Q: How does a binder grip a surface that is mostly greasy, yet has exposed backbone groups that need hydrogen-bond partners?

A: It has to cover the nonpolar side chains without stranding those polar groups. The target here is a putative restriction endonuclease domain-containing protein from Cyanophyceae, possibly just one domain of it, and the binder is a nanobody. All structures and binding effects are computed estimates that only experiments could confirm.

Q: These are the starting sequences, numbered sequentially along each chain rather than by an antibody scheme.

Target: MTTVLNLKPLQDKMQEYLASGLRLGWLINYQDRQVEIYREGTGVDVVAMPVVLSGEEILPGFRLEIL

Nanobody: QVQLVESGGGLVQPGGSLRLSCAASGSTSSYFARGWYRQAPGKQRELVAHIFDNGITDYADSVKGRFTISRDNAKNTVYLQMNSLKPEDTAVYYCNELSSPGGTIRVGFSDDYDSWGQGTQVTVSS

Predicted complex (target, then binder):
Amino acid sequence: MTTVLNLKPLQDKMQEYLASGLRLGWLINYQDRQVEIYREGTGVDVVAMPVVLSGEEILPGFRLEIL
Amino acid sequence: QVQLVESGGGLVQPGGSLRLSCAASGSTSSYFARGWYRQAPGKQRELVAHIFDNGITDYADSVKGRFTISRDNAKNTVYLQMNSLKPEDTAVYYCNELSSPGGTIRVGFSDDYDSWGQGTQVTVSS
């Protein structure tokens, strides 16, 4: 099975979610080993793995460690 | 579209046990994580436990050793076994799912409080 990550359509979808009221979202890119973090009002941060993702005030106490 | 239904709450004495169920219905099989959150009156909603698609679990420190999250994938159901219950566990318990289609995870939208549903009340009192 061959699967290719099409990042641009996913990034476009995340921007659409921001425009529709998304407060926190993640685009996890295992292929490039990075996460794009989408936040209302502050835009997009790109962080490399390993990383700990926090649910912040939306899912208080949720933490996801990606090695 | 996935719908999550919580059940199993009730009134129990300190030291007692309850088992909460979170049944998923709908056509998705691609969840990333499912978990339980709780909210006591006047307090912030907090994570209790979650289980990832790969089976890894995590717990809030306040419930470690007393609560166990588990799943039955054939039934699309996640369980929370709550043992040695304390009055401090009194809260409305909510189930939550994070889906990851293509690696996108929507953690929350504006006005998320209306999207959590009613939950199931757990009351620990003599």

How do they meet?

A: The nanobody's CDR3 loop runs along a target strand, making backbone hydrogen bonds with Arg23, Leu24, Trp26 and Ile28, and reaches a helix bearing Leu10, Met14 and Tyr17. CDR1, CDR2 and the framework cover the target's Leu59 to Leu64 stretch. Every edit is to the nanobody, and each variant is built on and compared with the running best, initially this design.

Q: What happens with Gly102 to Leu, Phe109 to Ile and Ser110 to Glu, all in CDR3?

A: Computed binding goes down. Leu102 reaches the target's Leu5, Leu7, Leu10 and Asn29, where glycine only grazed Leu10. But position 109 leaves the patch around target Tyr17, position 110 loses its hydrogen bonding to target Gly21, and the nanobody shifts, giving up framework contacts. The new packing apparently fails to repay these losses.

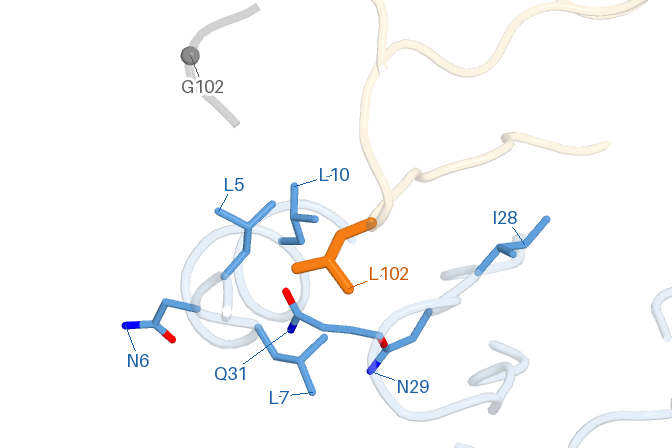
Gly102 to Leu near target Leu5, Leu7, Leu10 and Asn29, with the old binder laid onto the new pose, the old side chain gray, the new orange and target residues blue. Dashes in these pictures mark polar contacts in a single prediction; the discussion ignores those that don't recur across predictions.

Q: And Leu98 to His with Gly103 to Ser?

A: Predicted affinity falls sharply, and no reliable pose emerges. In CDR3, Leu98 rests on target Leu59 and Phe62, while Gly103 bonds to the backbone of target Ile28. Histidine may be too polar for that patch, or serine may constrain the loop.

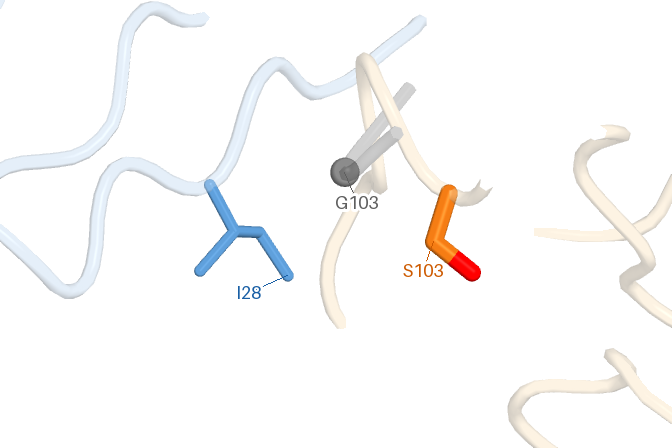
Gly103 to Ser beside target Ile28, overlaid on the earlier pose.

Q: What about Thr104 to Ile?

A: Predicted affinity rises, making this the running best. Threonine touches Leu10 and Met14 on the target helix; isoleucine keeps both and adds Lys13 and Tyr17. Trading a hydroxyl for more hydrocarbon probably suits this largely greasy helix face.

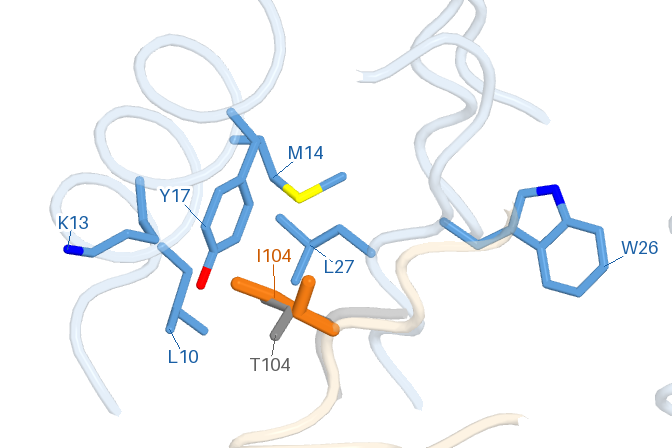
Thr104 to Ile among target Leu10, Lys13, Met14 and Tyr17.

Q: How does Ile105 to Met with Gly108 to Thr fare?

A: By the model, it is far less likely to bind, and its placement is uncertain. Both original residues pair with the target strand, Ile105 at Trp26 and Gly108 at Arg23 and Leu24. A side chain at 108 might crowd that pairing, though methionine could also contribute.

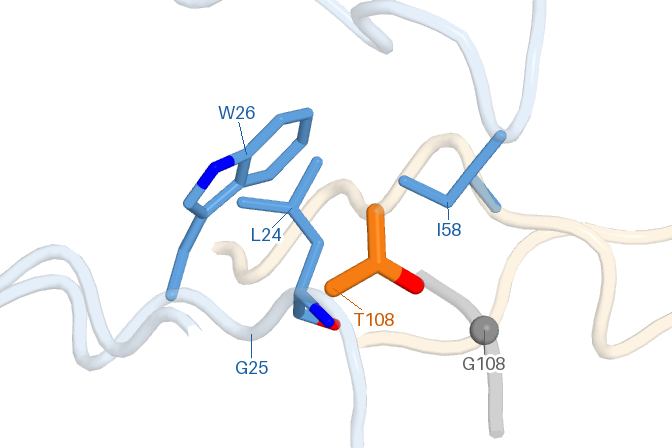
Gly108 to Thr near target Leu24, Trp26 and Ile58, overlaid on the earlier pose.

Q: Ile104 to Val together with Val107 to Pro?

A: Computed binding goes down steeply, with no dependable pose. Val107 bonds to the backbone of target Leu24 and nestles among Leu24, Trp26, Ile58 and Leu59. Proline lacks the amide hydrogen used in strand pairing, and valine at 104 offers the helix less surface. Either could matter.

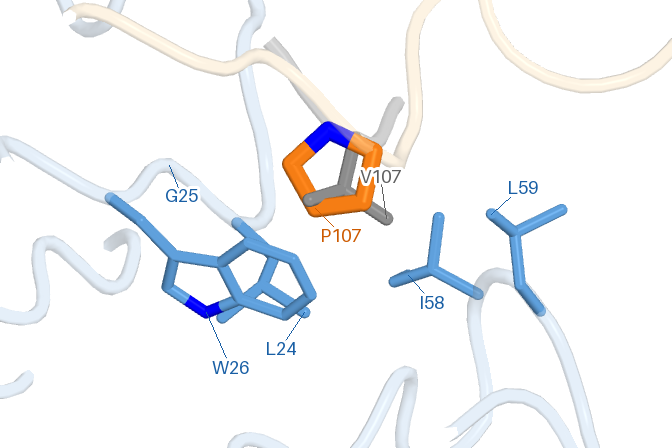
Val107 to Pro near target Leu24, Trp26, Ile58 and Leu59.

Q: What comes of Ile105 to Phe and Gly108 to Met?

A: A large fall in predicted affinity. The model cannot settle on a pose, so the new contacts are unknown. Both edits add bulk where CDR3 lies tight against the target strand, which may prevent the backbones from meeting.

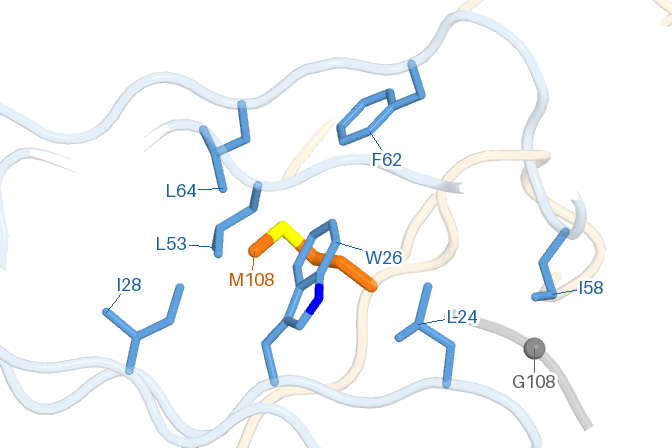
Gly108 to Met near target Leu24, Trp26, Ile58 and Phe62, overlaid on the earlier pose.

Q: And Ser100 to Ala with Val107 to Pro?

A: This variant is much less likely to bind, by the model. Position 100 makes no lasting contact either way. Pro107 still touches target Leu24, Trp26 and Leu59, but loses Ile58 and the backbone bond to Leu24, and the nanobody moves. Proline is the likelier cause, suggesting that greasy contact cannot replace strand pairing.

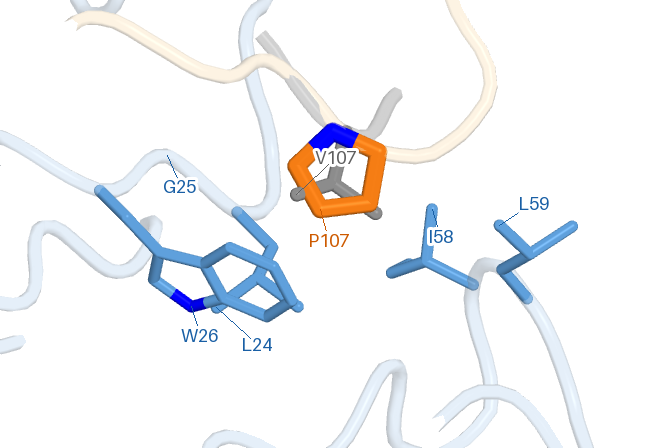
Val107 to Pro beside target Leu24, Trp26 and Leu59.

Q: What about Ile105 to Leu and Gly108 to Asn?

A: Predicted affinity falls a long way, and no trustworthy pose remains. Leucine keeps isoleucine's size but lacks its strand-favoring branch near the backbone, while asparagine adds a polar side chain where there was none. Since these positions change together again, their effects cannot be separated.

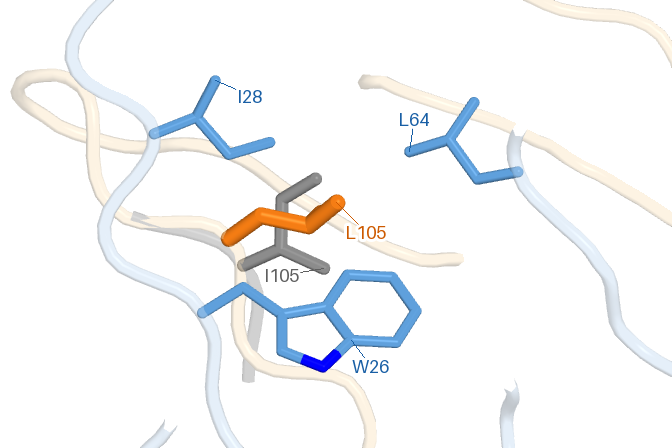
Ile105 to Leu near target Trp26, Ile28 and Leu64.

Q: In CDR1, what do Phe32 to Tyr and Ala33 to Leu do?

A: They send computed binding far down. Phe32 lies on target Leu64, and Ala33 just brushes target Phe62. Both replacements instead meet target Tyr30 in a shifted pose, and framework Tyr37 and Leu47 lose their hold on the target's Leu59 to Gly61 loop. The larger side chains may not fit the original arrangement.

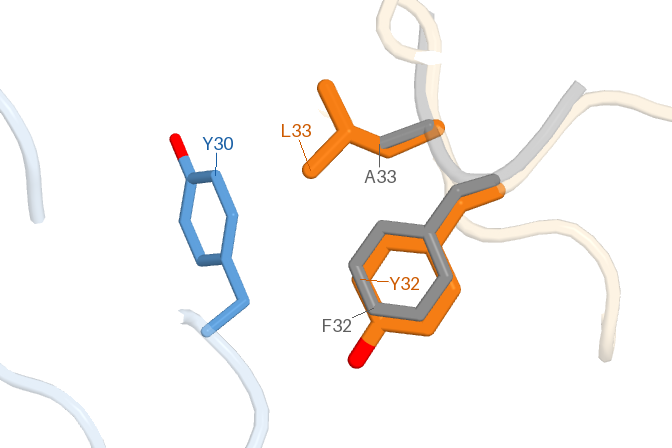
Phe32 to Tyr and Ala33 to Leu near target Tyr30, with the old binder laid onto the new pose.

Q: Val107 to Thr with Gly108 to Pro?

A: The model makes binding far less likely. Thr107 keeps the backbone bond to target Leu24 and adds another through its hydroxyl, but loses target Trp26. Pro108 gives up glycine's bonds to target Arg23 and Leu24. Broken pairing and a more polar residue in a greasy pocket are both plausible costs.

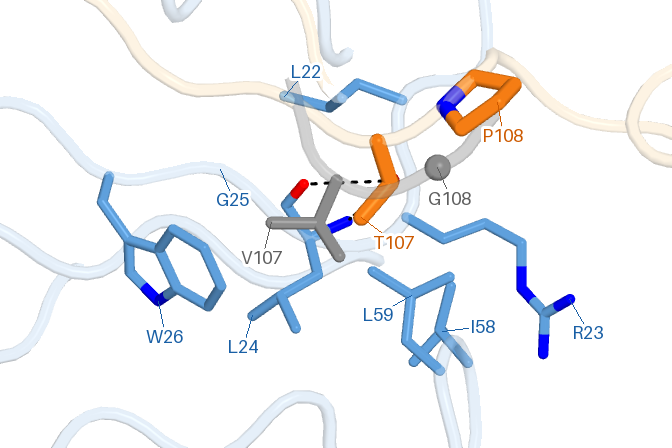
Val107 to Thr and Gly108 to Pro along target Arg23, Leu24 and Trp26.

Q: How about His50 to Trp in CDR2 and Asp111 to Gly in CDR3?

A: Computed binding goes up, and both edits enter the running best. Histidine touches target Phe62, whereas the broader tryptophan also covers target Leu59. Framework Tyr37 gains hydrogen bonds to the backbone of target Leu59 and Pro60, although framework Leu47 loses its bond to Pro60. Position 111 has no stable contact before or after, so tryptophan is the more evident explanation, but it is not isolated.

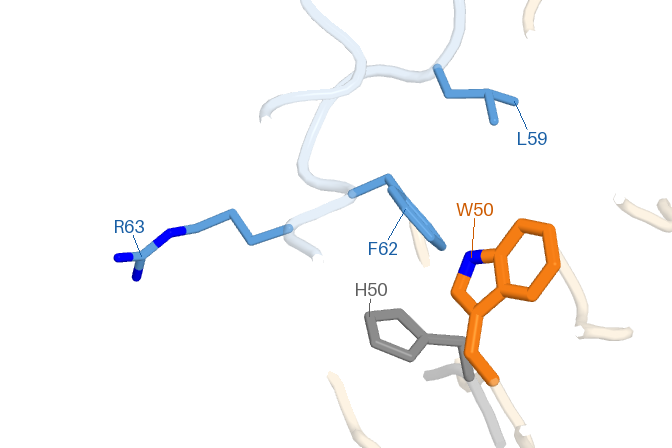
His50 to Trp beside target Leu59, Phe62 and Arg63.

Q: And Gly103 to Val with Ser110 to Gly?

A: Predicted affinity falls heavily. Val103 retains the backbone bond to target Ile28 and gains contact with target Leu10. Gly110 keeps its backbone bond to target Gly21, but loses serine's side-chain bond there and its packing on Gly21 and Arg23. Those losses could matter, as could strain at 103.

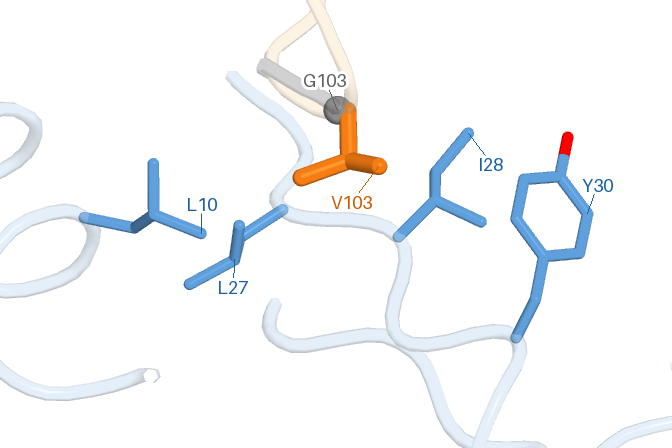
Gly103 to Val near target Leu10, Leu27 and Ile28.

Q: What about Tyr31 to Phe in CDR1, with Asp112 to Gln and Tyr113 to Glu in CDR3?

A: This variant is more likely to bind, by the model, and becomes the running best. None of these positions holds a steady contact with the target, before or after, so the contacts do not explain the gain.

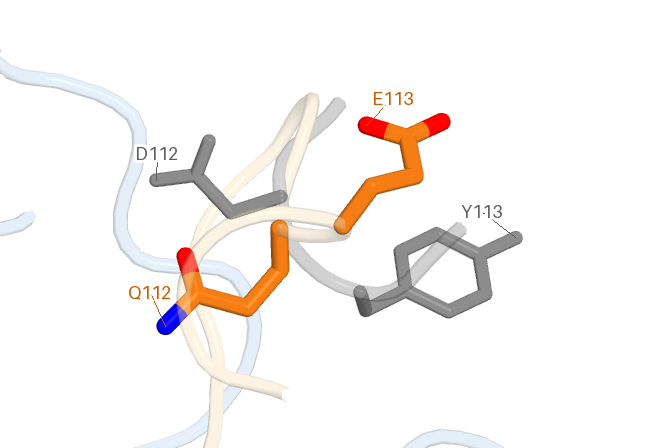
Asp112 to Gln and Tyr113 to Glu, with the old binder laid onto the new pose and no target residue close enough to draw.

Q: Leu98 to Ile, Gly102 to Ala and Gly108 to Glu?

A: Computed binding goes down markedly. Ile98 and Ala102 make much the same contacts as their predecessors. Glu108, however, loses the backbone bonds to target Arg23 and Leu24, and only skims Leu22, Leu24 and Ile58. Nanobody Gly103 also lets go of target Ile28. A charged side chain in greasy surroundings may be prying the strands apart.

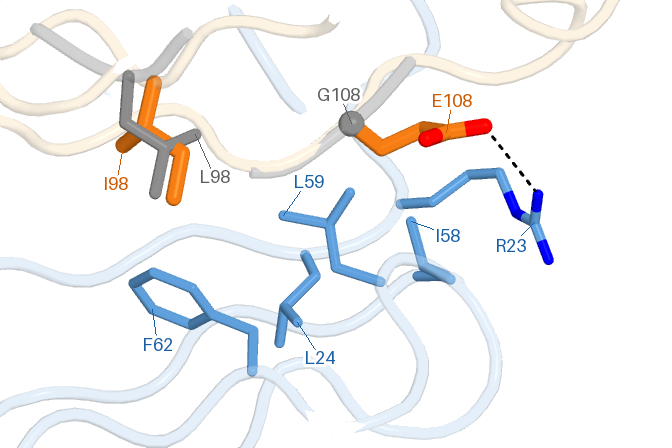
Gly108 to Glu and Leu98 to Ile near target Arg23, Leu24, Ile58, Leu59 and Phe62.

Q: What follows from Phe31 to Tyr, Ala33 to Arg and Ile104 to Val?

A: Predicted affinity falls greatly, leaving no credible pose. Of the original residues, only Ile104 steadily touches the target. Shortening it may weaken the helix contact, but a long, charged arginine in CDR1 could be just as disruptive.

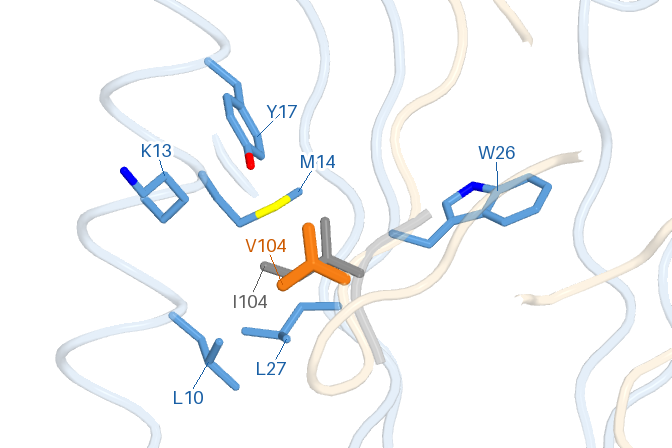
Ile104 to Val among target Leu10, Lys13, Met14 and Tyr17.

Q: And Ile105 to Val alone?

A: Computed binding holds about level, so the running best keeps isoleucine. Valine preserves the backbone bond and packing at target Trp26. It loses target Ile28, which nanobody Phe32 now touches. The shared branched shape seems sufficient here.

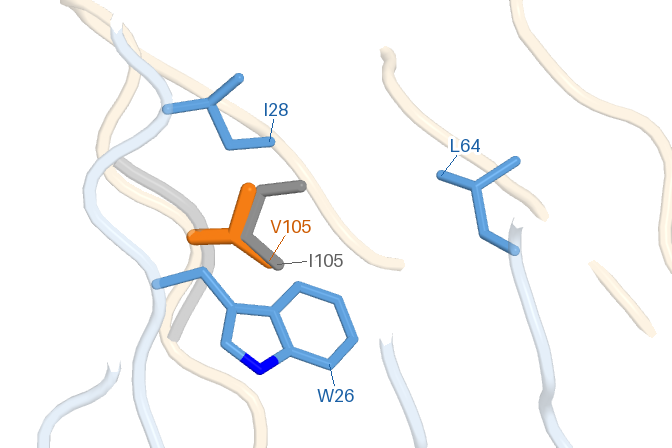
Ile105 to Val near target Trp26, Ile28 and Leu64.

Q: What about Gly103 to Val alone?

A: By the model, binding becomes far less likely, so this edit is costly even with Ser110 intact. Valine keeps the bond to target Ile28 and adds target Leu10, while nanobody Phe109 slips off target Ser20. These small changes hardly explain the drop. The loop may need a backbone shape that glycine adopts most easily, which would also fit the serine variant.

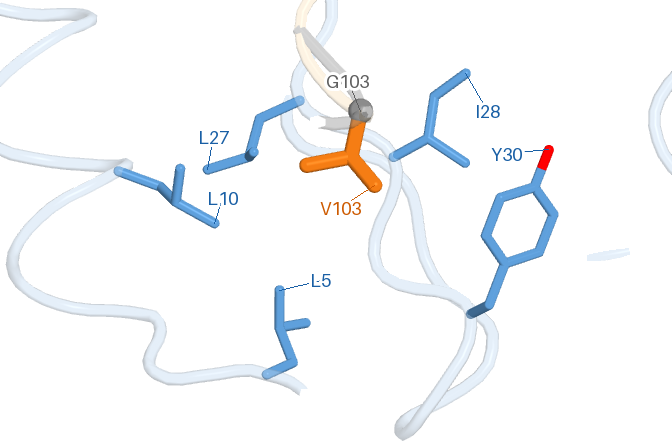
Gly103 to Val near target Leu5, Leu10 and Ile28.

Q: And Pro101 to Glu with Phe109 to Gly?

A: Predicted affinity rises, and the running best takes both edits. Glu101 hydrogen-bonds to target Tyr17, where proline had no steady partner. Gly109 gives up phenylalanine's packing around Tyr17, but nanobody Ser110 now lies against target Tyr17 and Leu22, while losing its side-chain bond to Gly21. The new bond and the repacking may both help.

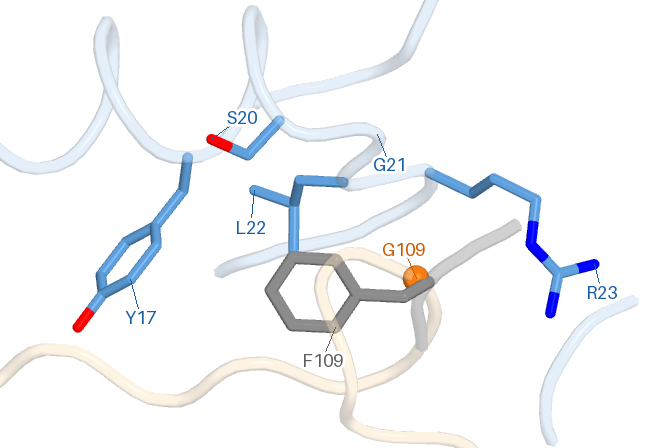
Phe109 to Gly near target Tyr17, Ser20, Gly21, Leu22 and Arg23.

Q: Which design comes out best overall?

A: That variant, which carries Phe31, Trp50, Glu101, Ile104, Gly109, Gly111, Gln112 and Glu113. Its predicted affinity is far above the start's, and its interface is modelled with confidence.

Final nanobody: QVQLVESGGGLVQPGGSLRLSCAASGSTSSFFARGWYRQAPGKQRELVAWIFDNGITDYADSVKGRFTISRDNAKNTVYLQMNSLKPEDTAVYYCNELSSEGGIIRVGGSGQEDSWGQGTQVTVSS

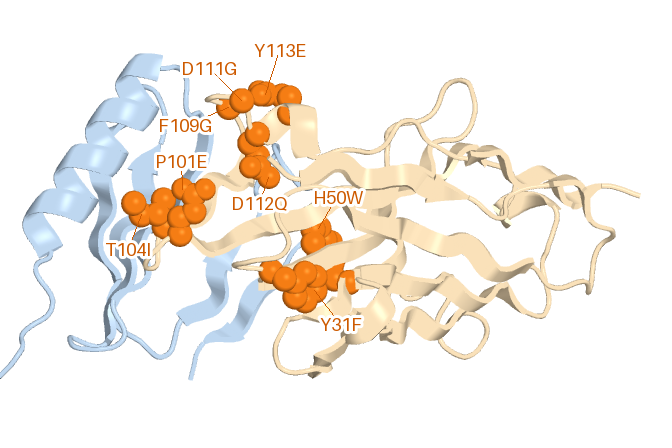
The whole final complex, with the target pale blue, the nanobody pale orange and side chains that differ from the start as orange spheres.

Q: What does this target want from a binder?

A: The predictions favor a CDR3 that pairs its backbone with the target strand through Gly103, Ile105, Val107 and Gly108. That means glycine at 103, isoleucine or valine at 105, and a nonpolar residue with a free amide hydrogen at 107. Glycine also looks safest at 108, although it is never changed alone.

Around that strand, they favor isoleucine at 104 against the target helix, and hydrophobic cover for target Leu59, Phe62 and Leu64 from the nanobody's Phe32, Trp50, Phe52 and Leu98. Polar groups fit where they have partners, as nanobody Tyr37 does with the target loop's backbone and Glu101 with target Tyr17. Position 109 need not be aromatic, at least alongside Glu101.

They disfavor proline in the paired stretch, side chains at 103 or 108, and probably added bulk at 32 and 33. Extra contacts are a poor trade when they disturb the backbone pairing or pull the framework off the target.